# A nanobody against ribonuclease P protein component 2

The target is ribonuclease P protein component 2 from Candidatus Bathyarchaeota archaeon.

Target sequence: MPERLRRRYLAIKLETEETFEKRKIINAIWDSIYQLFGEYGASKTGLSMIEHKEEKLLILRCHHKAVDMVRAAIAFITKIEDKPIAMHVIAVSGTIKALRRKITLTKGT

Starting nanobody, numbered sequentially along the chain: QVQLVESGGGLVQVGGSLRLSCVVSGSLGFGGLIGWYRQAPGKRREMVADISRFGSADYAGSVKGRFTISRDNAKKTSYLQMNNVKPEDTGVYYCRLATLSSYWGQGTQVTVSS

Predicted starting complex, target first:
Amino acid sequence: MPERLRRRYLAIKLETEETFEKRKIINAIWDSIYQLFGEYGASKTGLSMIEHKEEKLLILRCHHKAVDMVRAAIAFITKIEDKPIAMHVIAVSGTIKALRRKITLTKGT
Amino acid sequence: QVQLVESGGGLVQVGGSLRLSCVVSGSLGFGGLIGWYRQAPGKRREMVADISRFGSADYAGSVKGRFTISRDNAKKTSYLQMNNVKPEDTGVYYCRLATLSSYWGQGTQVTVSS
């Protein structure tokens, strides 16, 4: 094993007609992780929210080995408190700097 | 299959204390917001407090400084410590688990007597 665990950063685009508080969004993501992977699996993710820009973009950090778990948890969410939402992982990177560059290129214009 | 069961309600004198419990059962995880709402006769159900899995709590202004919400994630339980109760705190107290959907308990009666 490497001397320390590596991190990955995920950019997530929110597509919804609703306005959601940041607090509700992050709690929905954690709820999805616990539903799919249980307490032990969730403890292995190293998940934290790095930022929430406007209502439409999240940046999350997790262990590099947990990226697929986080992707599955995000895909599982179709609503928050009975209000529809879609969440899309639009970029994954090893650093925030590289992630932000990928997000800019993905937006176009 | 998610069930929320409140307990600990009853009669309490003005200025007294009471502790409510809400136990969540079912196959779902305990990662969402859990909170307490109350309804007095003839009034709408109102938020009292909620708390995230990581301990971030929010309170209605009318109970701030008097009530404390907590949760025990291992026991899938939320607690509402009600201190220095007032007649206006009388009502039915409902536990709410806010996940992809909202789940509610059946409620527990709190009556504050003078």

All structures here are computed, and every binding outcome is a prediction drawn from them rather than a measurement.

## Mutant 1

The predicted affinity conferred by Leu28Tyr, Ser52Asp and Ser101Thr roughly equals that of the starting design, which remains the working design. In CDR1, tyrosine rests against target Gln35 as leucine does, and CDR2 position 52 stays at the margin of the interface. In CDR3, threonine gives up the serine's hydrogen bond to target Lys79, a loss perhaps offset by new packing between binder Arg53 and target Trp30.

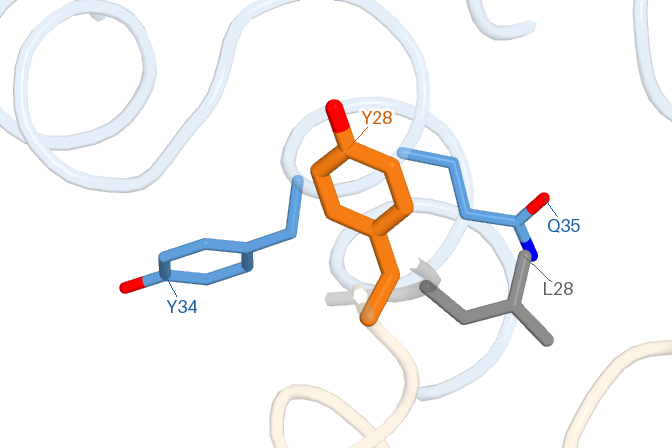
Leu28Tyr near target Tyr34 and Gln35, with the old side chain gray, the new one orange and target residues blue. The close-ups each come from a single predicted structure, whose polar contacts are dashed; some don't hold up in repeat predictions, and the text doesn't count them.

## Mutant 2

In the Ser102Lys variant, the modelled interaction with the target is preserved, and the replacement is not kept. This CDR3 residue hydrogen bonds to target Asp82 through the backbone, which either side chain allows. Lysine also leans on target Glu81, but forms no salt bridge with either acid.

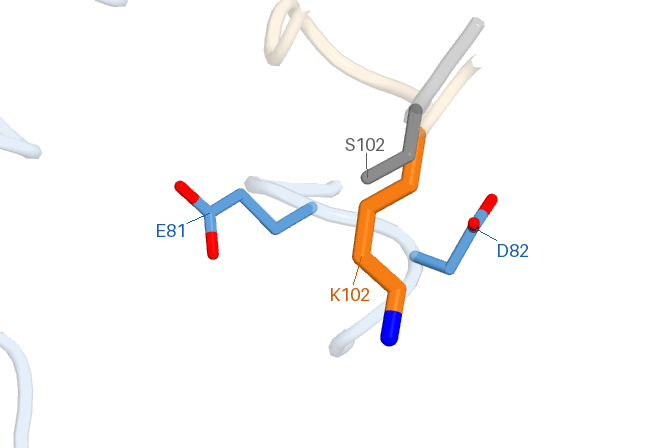
Ser102Lys beside target Glu81 and Asp82.

## Mutant 3

Per the model, combining Asp58Trp, Leu100Pro and Ser101Lys probably impairs recognition of the target. No reliable complex emerges. In the working design, binder Asp58 only grazes target Arg23, whereas Leu100 nestles against target Phe76, Ile77 and Lys79 and pairs its backbone with that of Asp82. Proline lacks an amide hydrogen and could disrupt this pairing, while Lys101 would put a positive charge beside target Lys79. Either might be responsible.

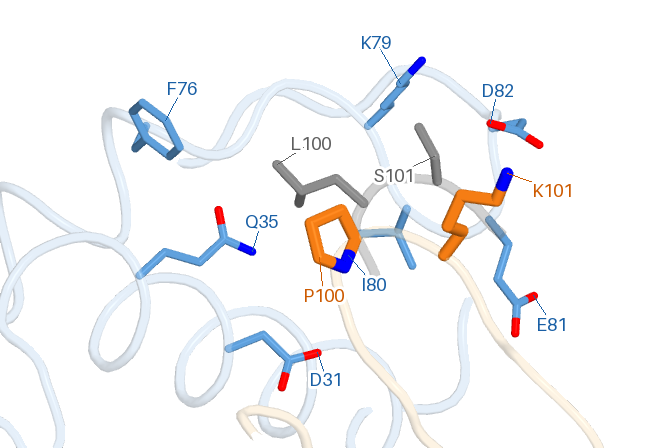
Leu100Pro and Ser101Lys with target Asp31, Phe76 and Lys79 through Asp82.

## Mutant 4

In comparison to the working design, the binder carrying Arg96Ser shows a predicted loss of affinity, and its placement becomes uncertain. Arg96 of CDR3 forms a salt bridge with target Glu81 while lying near the like-charged target Lys24. Short, neutral serine removes both interactions, so the attraction appears to outweigh the repulsion.

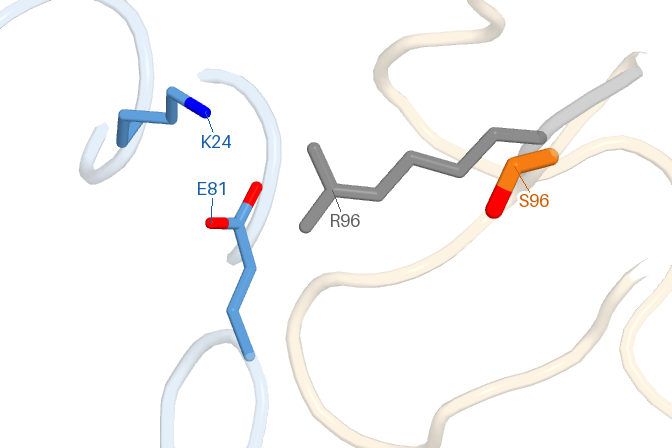
Arg96Ser laid onto the working design's pose, with target Lys24 and Glu81.

## Mutant 5

If the binder takes on Ile51Leu, Phe54Ala and Ser101Arg, its engagement with the target is expected to be impaired. The model finds no convincing arrangement for the pair. Binder Ile51 is peripheral, but alanine removes the CDR2 ring that lies against target Trp30, and arginine trades a hydrogen bond to target Lys79 for possible repulsion. These effects cannot be separated.

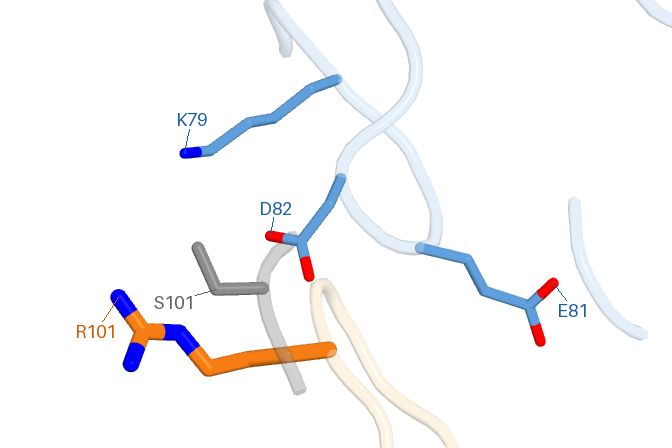
Ser101Arg near target Lys79, Glu81 and Asp82.

## Mutant 6

Relative to the working design, the set Leu33Lys, Phe54Ile and Ser102Asn is predicted to disfavor complex formation, leaving no dependable binding mode. Leu33 of CDR1 lies against target Lys24 and Asn27, where a lysine would meet a like charge. Isoleucine may also cover target Trp30 less well than phenylalanine. Asn102 could in principle retain the backbone bond to target Asp82.

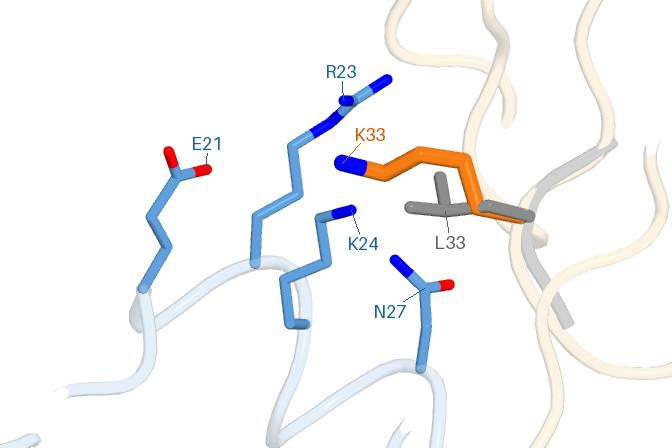
Leu33Lys laid onto the working design's pose, with target Glu21, Arg23, Lys24 and Asn27.

## Mutant 7

The computed affinity conferred by Ile51Asp, Ser101Leu and Ser102Thr trails that of the working design, and the binder's position is poorly defined. Leucine cannot reproduce the serine's hydrogen bond to target Lys79, though mutant 1 tolerates losing it. Ile51 hardly meets the target, so a charge there might instead unsettle CDR2 itself. The contacts identify no single cause.

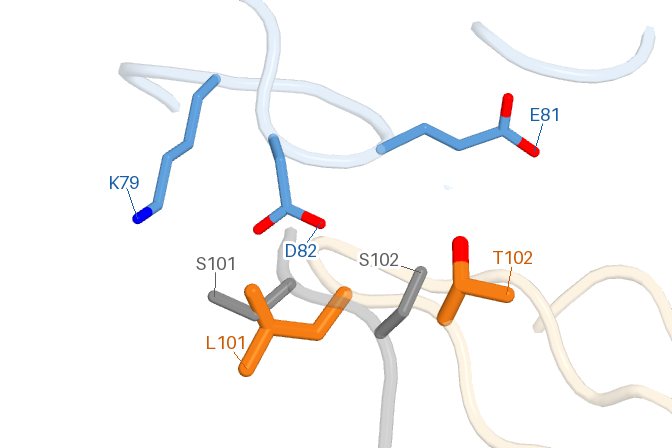
Ser101Leu and Ser102Thr beside target Lys79, Glu81 and Asp82.

## Mutant 8

In the variant with Gly32Arg, Arg53Ile and Asp58Trp, the predicted interaction is weakened, and no trustworthy complex forms. Isoleucine can supply neither the hydrogen bond from binder Arg53 to target Tyr34 nor its salt bridge with target Glu39. The other replacements add considerable bulk, at position 32 near target Asn27 and Asp31 and at position 58 near target Arg23, so crowding may contribute.

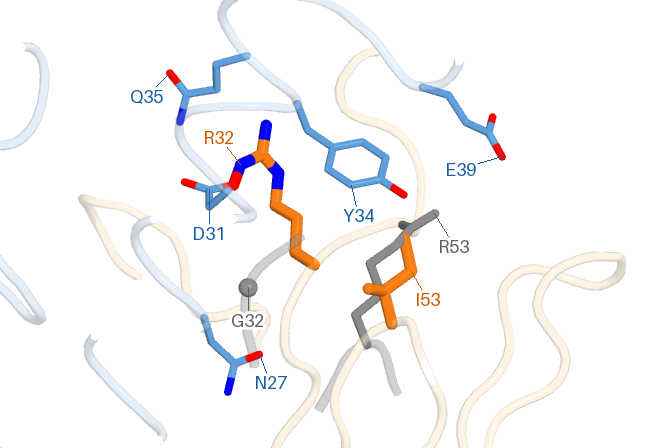
Arg53Ile and Gly32Arg with target Asn27, Asp31, Tyr34, Gln35 and Glu39.

## Mutant 9

Per the model, Thr99Ser probably enhances recognition of the target, and this mutant becomes the working design. Threonine merely rests on target Asp31. Serine keeps that contact, adds a hydrogen bond to the same residue and pairs its backbone with that of target Glu81, while binder Leu100 gains packing against target Ala28. Shedding a methyl group plausibly lets CDR3 settle closer and aim its hydroxyl better.

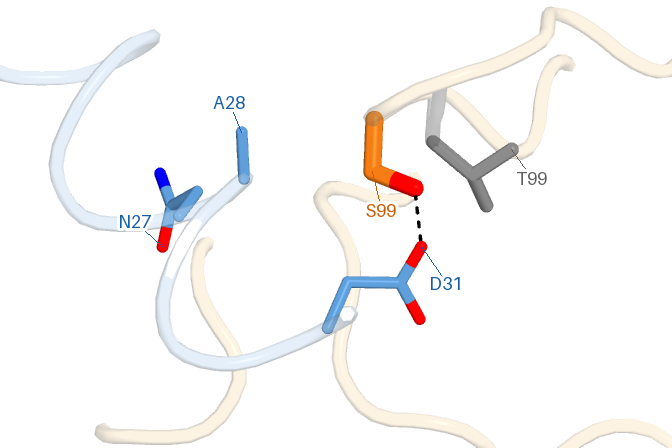
Thr99Ser with target Asn27, Ala28 and Asp31.

## Mutant 10

In comparison to the working design, the binder carrying Gly31Pro, Gly32Ser and Arg53Tyr shows a loss of modelled affinity. Proline gains packing against target Trp30 and Tyr34, while Ser32, like the glycine, only skims the surface. Tyrosine forfeits the arginine's bonds to target Tyr34 and Glu39, and binder Leu100 slips off target Phe76. In this setting, the new packing apparently fails to repay those losses.

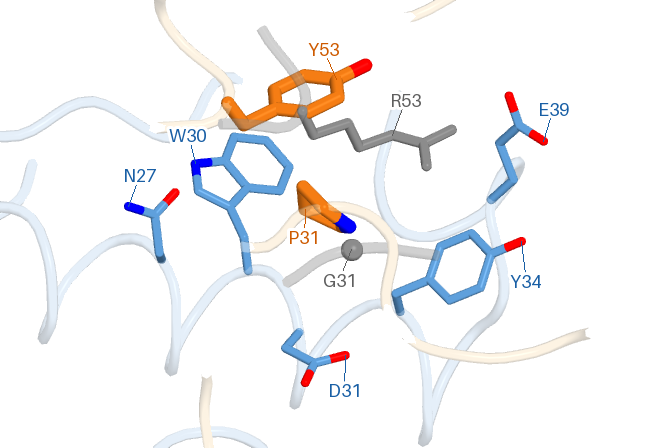
Gly31Pro and Arg53Tyr with target Asn27, Trp30, Asp31, Tyr34 and Glu39.

## Mutant 11

If the binder takes on Gly31Pro, Leu33Phe and Asp58Ile, its predicted engagement is preserved, so the working design stands. Phe33 and Ile58 both add packing against target Arg23, while Pro31 makes little contact. Binder Ser56 loses its backbone hydrogen bond to target Arg23, and binder Arg53 exchanges its bonds to target Tyr34 and Glu39 for a salt bridge with Asp31. Gains and losses seem to cancel.

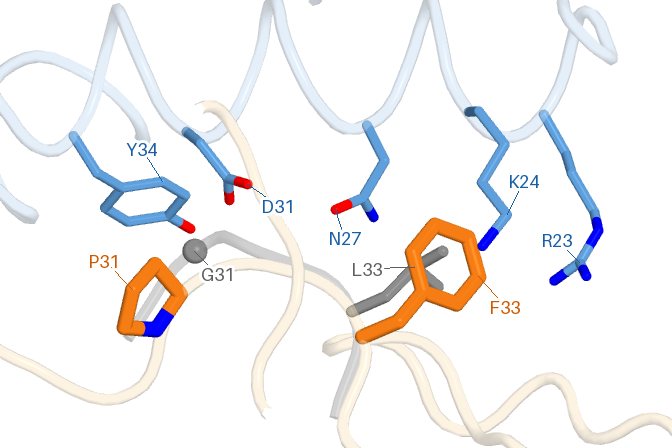
Leu33Phe and Gly31Pro with target Arg23, Lys24, Asn27, Asp31 and Tyr34.

## Mutant 12

Relative to the working design, Arg96Asn is predicted to disfavor complex formation strongly, with no credible docking arrangement. Asparagine is polar, but like serine it lacks the reach and charge for a salt bridge with target Glu81. Two separate single replacements now point to the importance of this ion pair.

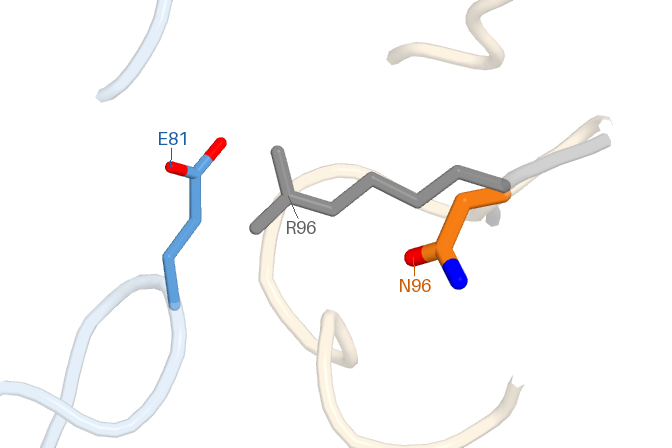
Arg96Asn laid onto the working design's pose, with target Glu81.

## Mutant 13

The expected affinity conferred by Gly31Ser, Ser52His and Phe54Ile falls far below that of the working design, and the model cannot place the binder with confidence. Binder positions 31 and 52 make only glancing contacts, though larger residues could crowd them. The most evident loss is again the ring against target Trp30, but it is not tested alone.

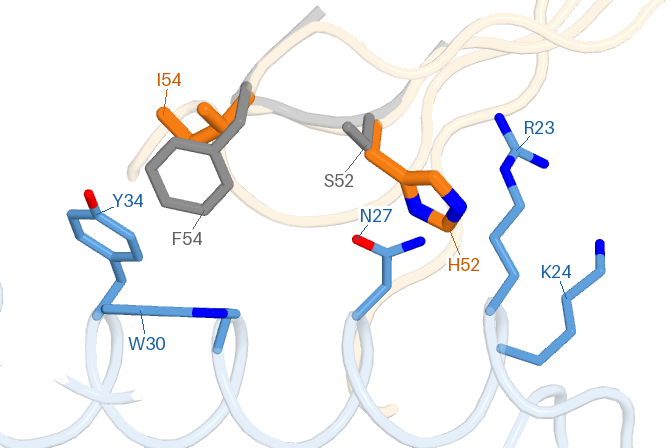
Ser52His and Phe54Ile laid onto the working design's pose, with target Arg23, Lys24, Asn27, Trp30 and Tyr34.

## Mutant 14

In the Gly29Pro variant, the computed interaction is essentially unchanged, and glycine is retained. This CDR1 position has no consistent contact until proline brings it against target Tyr34 and Gln35. Binder Leu100 meanwhile loses its packing on target Ala28, which may cancel the benefit.

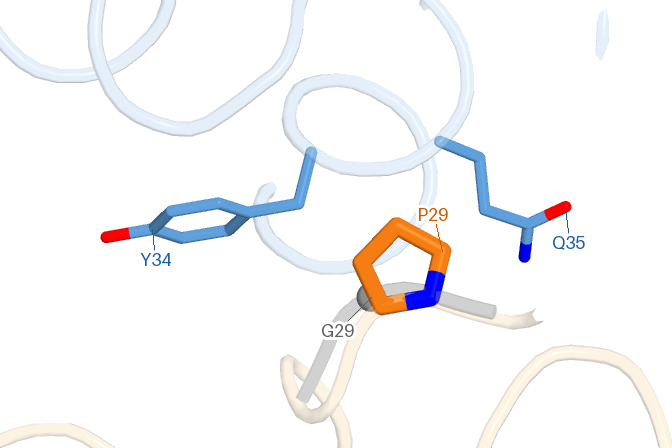
Gly29Pro beside target Tyr34 and Gln35.

## Mutant 15

Per the model, Leu33Phe alone probably leaves recognition of the target intact, and it is not adopted. The ring keeps the leucine's contacts with target Lys24 and Asn27 and extends to Arg23, whose long side chain offers a good surface for an aromatic group. As in mutant 11, binder Ser56 loses its backbone bond to that arginine, suggesting an even trade.

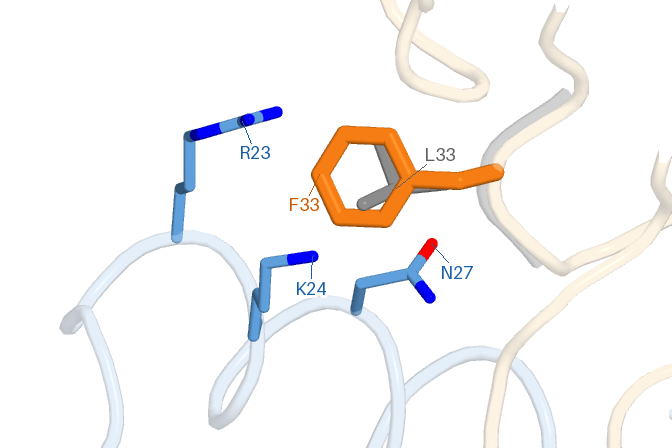
Leu33Phe with target Arg23, Lys24 and Asn27.

## Mutant 16

In comparison to the working design, the binder carrying Gly31Pro, Leu33Phe and Ala98Ser shows a gain in predicted affinity, and all three are carried forward. In CDR3, Ser98 keeps the alanine's packing on target Glu81 and adds a hydrogen bond to it. Phe33 makes the same trade as before, Pro31 has little contact, and binder Arg53 swaps its hydrogen bond to target Tyr34 for a salt bridge with Asp31. Since the first two replacements bring no gain in mutant 11, the new hydroxyl is a plausible contributor, though it is never isolated.

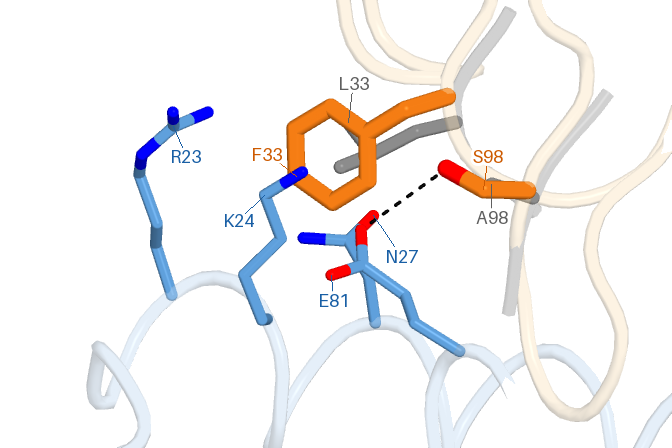
Leu33Phe and Ala98Ser with target Arg23, Lys24, Asn27 and Glu81.

## Mutant 17

If the binder takes on Gly32Ser, Arg53Tyr and Ser102Val, its engagement is expected to be greatly enhanced, and this mutant becomes the working design. The backbone hydrogen bond at position 32 moves from target Asp31 to Asn27. Tyr53 gives up the salt bridge with target Asp31 and only brushes Tyr34, but CDR1 gains packing, with binder Phe30 against target Tyr34 and Gln35 and binder Pro31 against target Trp30. Val102 keeps the backbone bond to target Asp82 and adds packing on it and Glu81.

Ser32 and Tyr53 also appear in the less favorable mutant 10. Their effect may depend on Phe33 and Ser98, or Val102 may supply much of the gain.

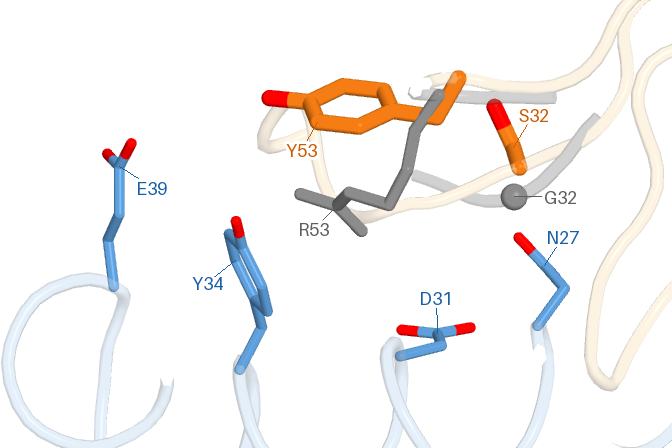
Arg53Tyr and Gly32Ser with target Asn27, Asp31, Tyr34 and Glu39.

## Mutant 18

Relative to the working design, the set Ser32Trp, Phe54Leu and Ser99Gly is predicted to disfavor complex formation strongly, and it is dropped. Trp32 loses the backbone bond to target Asn27, and Leu54 fails to hold target Trp30. Gly99 still pairs with the backbone of target Glu81 but loses the serine's hydrogen bonds to Asn27 and Asp31. Binder Leu100 gains contacts with target Asp31 and Phe76, apparently too little to compensate.

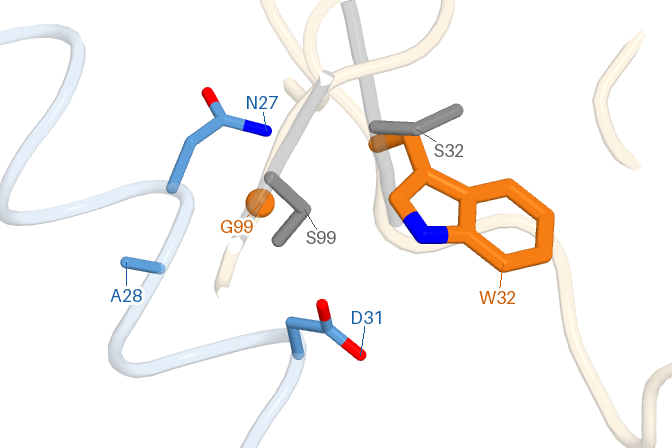
Ser99Gly and Ser32Trp with target Asn27, Ala28 and Asp31.

## The final design

The best design is mutant 17, which carries Gly31Pro, Gly32Ser, Leu33Phe, Arg53Tyr, Ala98Ser, Thr99Ser and Ser102Val. Its interface is modelled with confidence, and it is predicted to bind far better than the starting nanobody.

Final sequence: QVQLVESGGGLVQVGGSLRLSCVVSGSLGFPSFIGWYRQAPGKRREMVADISYFGSADYAGSVKGRFTISRDNAKKTSYLQMNNVKPEDTGVYYCRLSSLSVYWGQGTQVTVSS

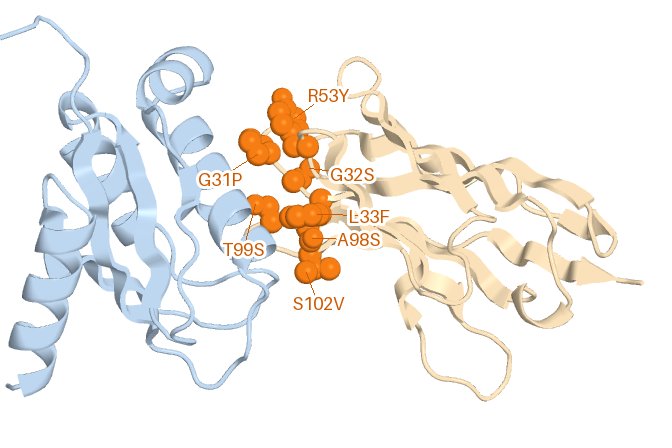
The final complex, with the target pale blue, the binder pale orange and side chains that differ from the start as orange spheres.

## What this target wants from a binder

The predictions favor a CDR3 that pairs backbone to backbone with target Glu81 and Asp82. The best-supported side chains are Arg96, for its salt bridge to target Glu81, and Ser99, for its hydrogen bonds to target Asn27 and Asp31. Around them, the favored design has small hydroxyl residues at 98 and 101, facing target Glu81 and Lys79, and hydrophobic residues at 100 and 102.

Along the target's helical face, the predictions favor rings: binder Phe30 and Pro31 against target Tyr34, Phe54 against target Trp30, and Phe33 against target Arg23, Lys24 and Asn27, although leucine does as well at 33 in a direct comparison. Binder Asp50 and Asp58 complement the target's positive charge around Arg23.

The clearest thing to avoid is a short, neutral residue at 96. On evidence from combined replacements only, the predictions also discourage losing the ring at 54, bulk at 32 or 58, proline at 100, and positive charge at 33 or 101, next to the target's lysines.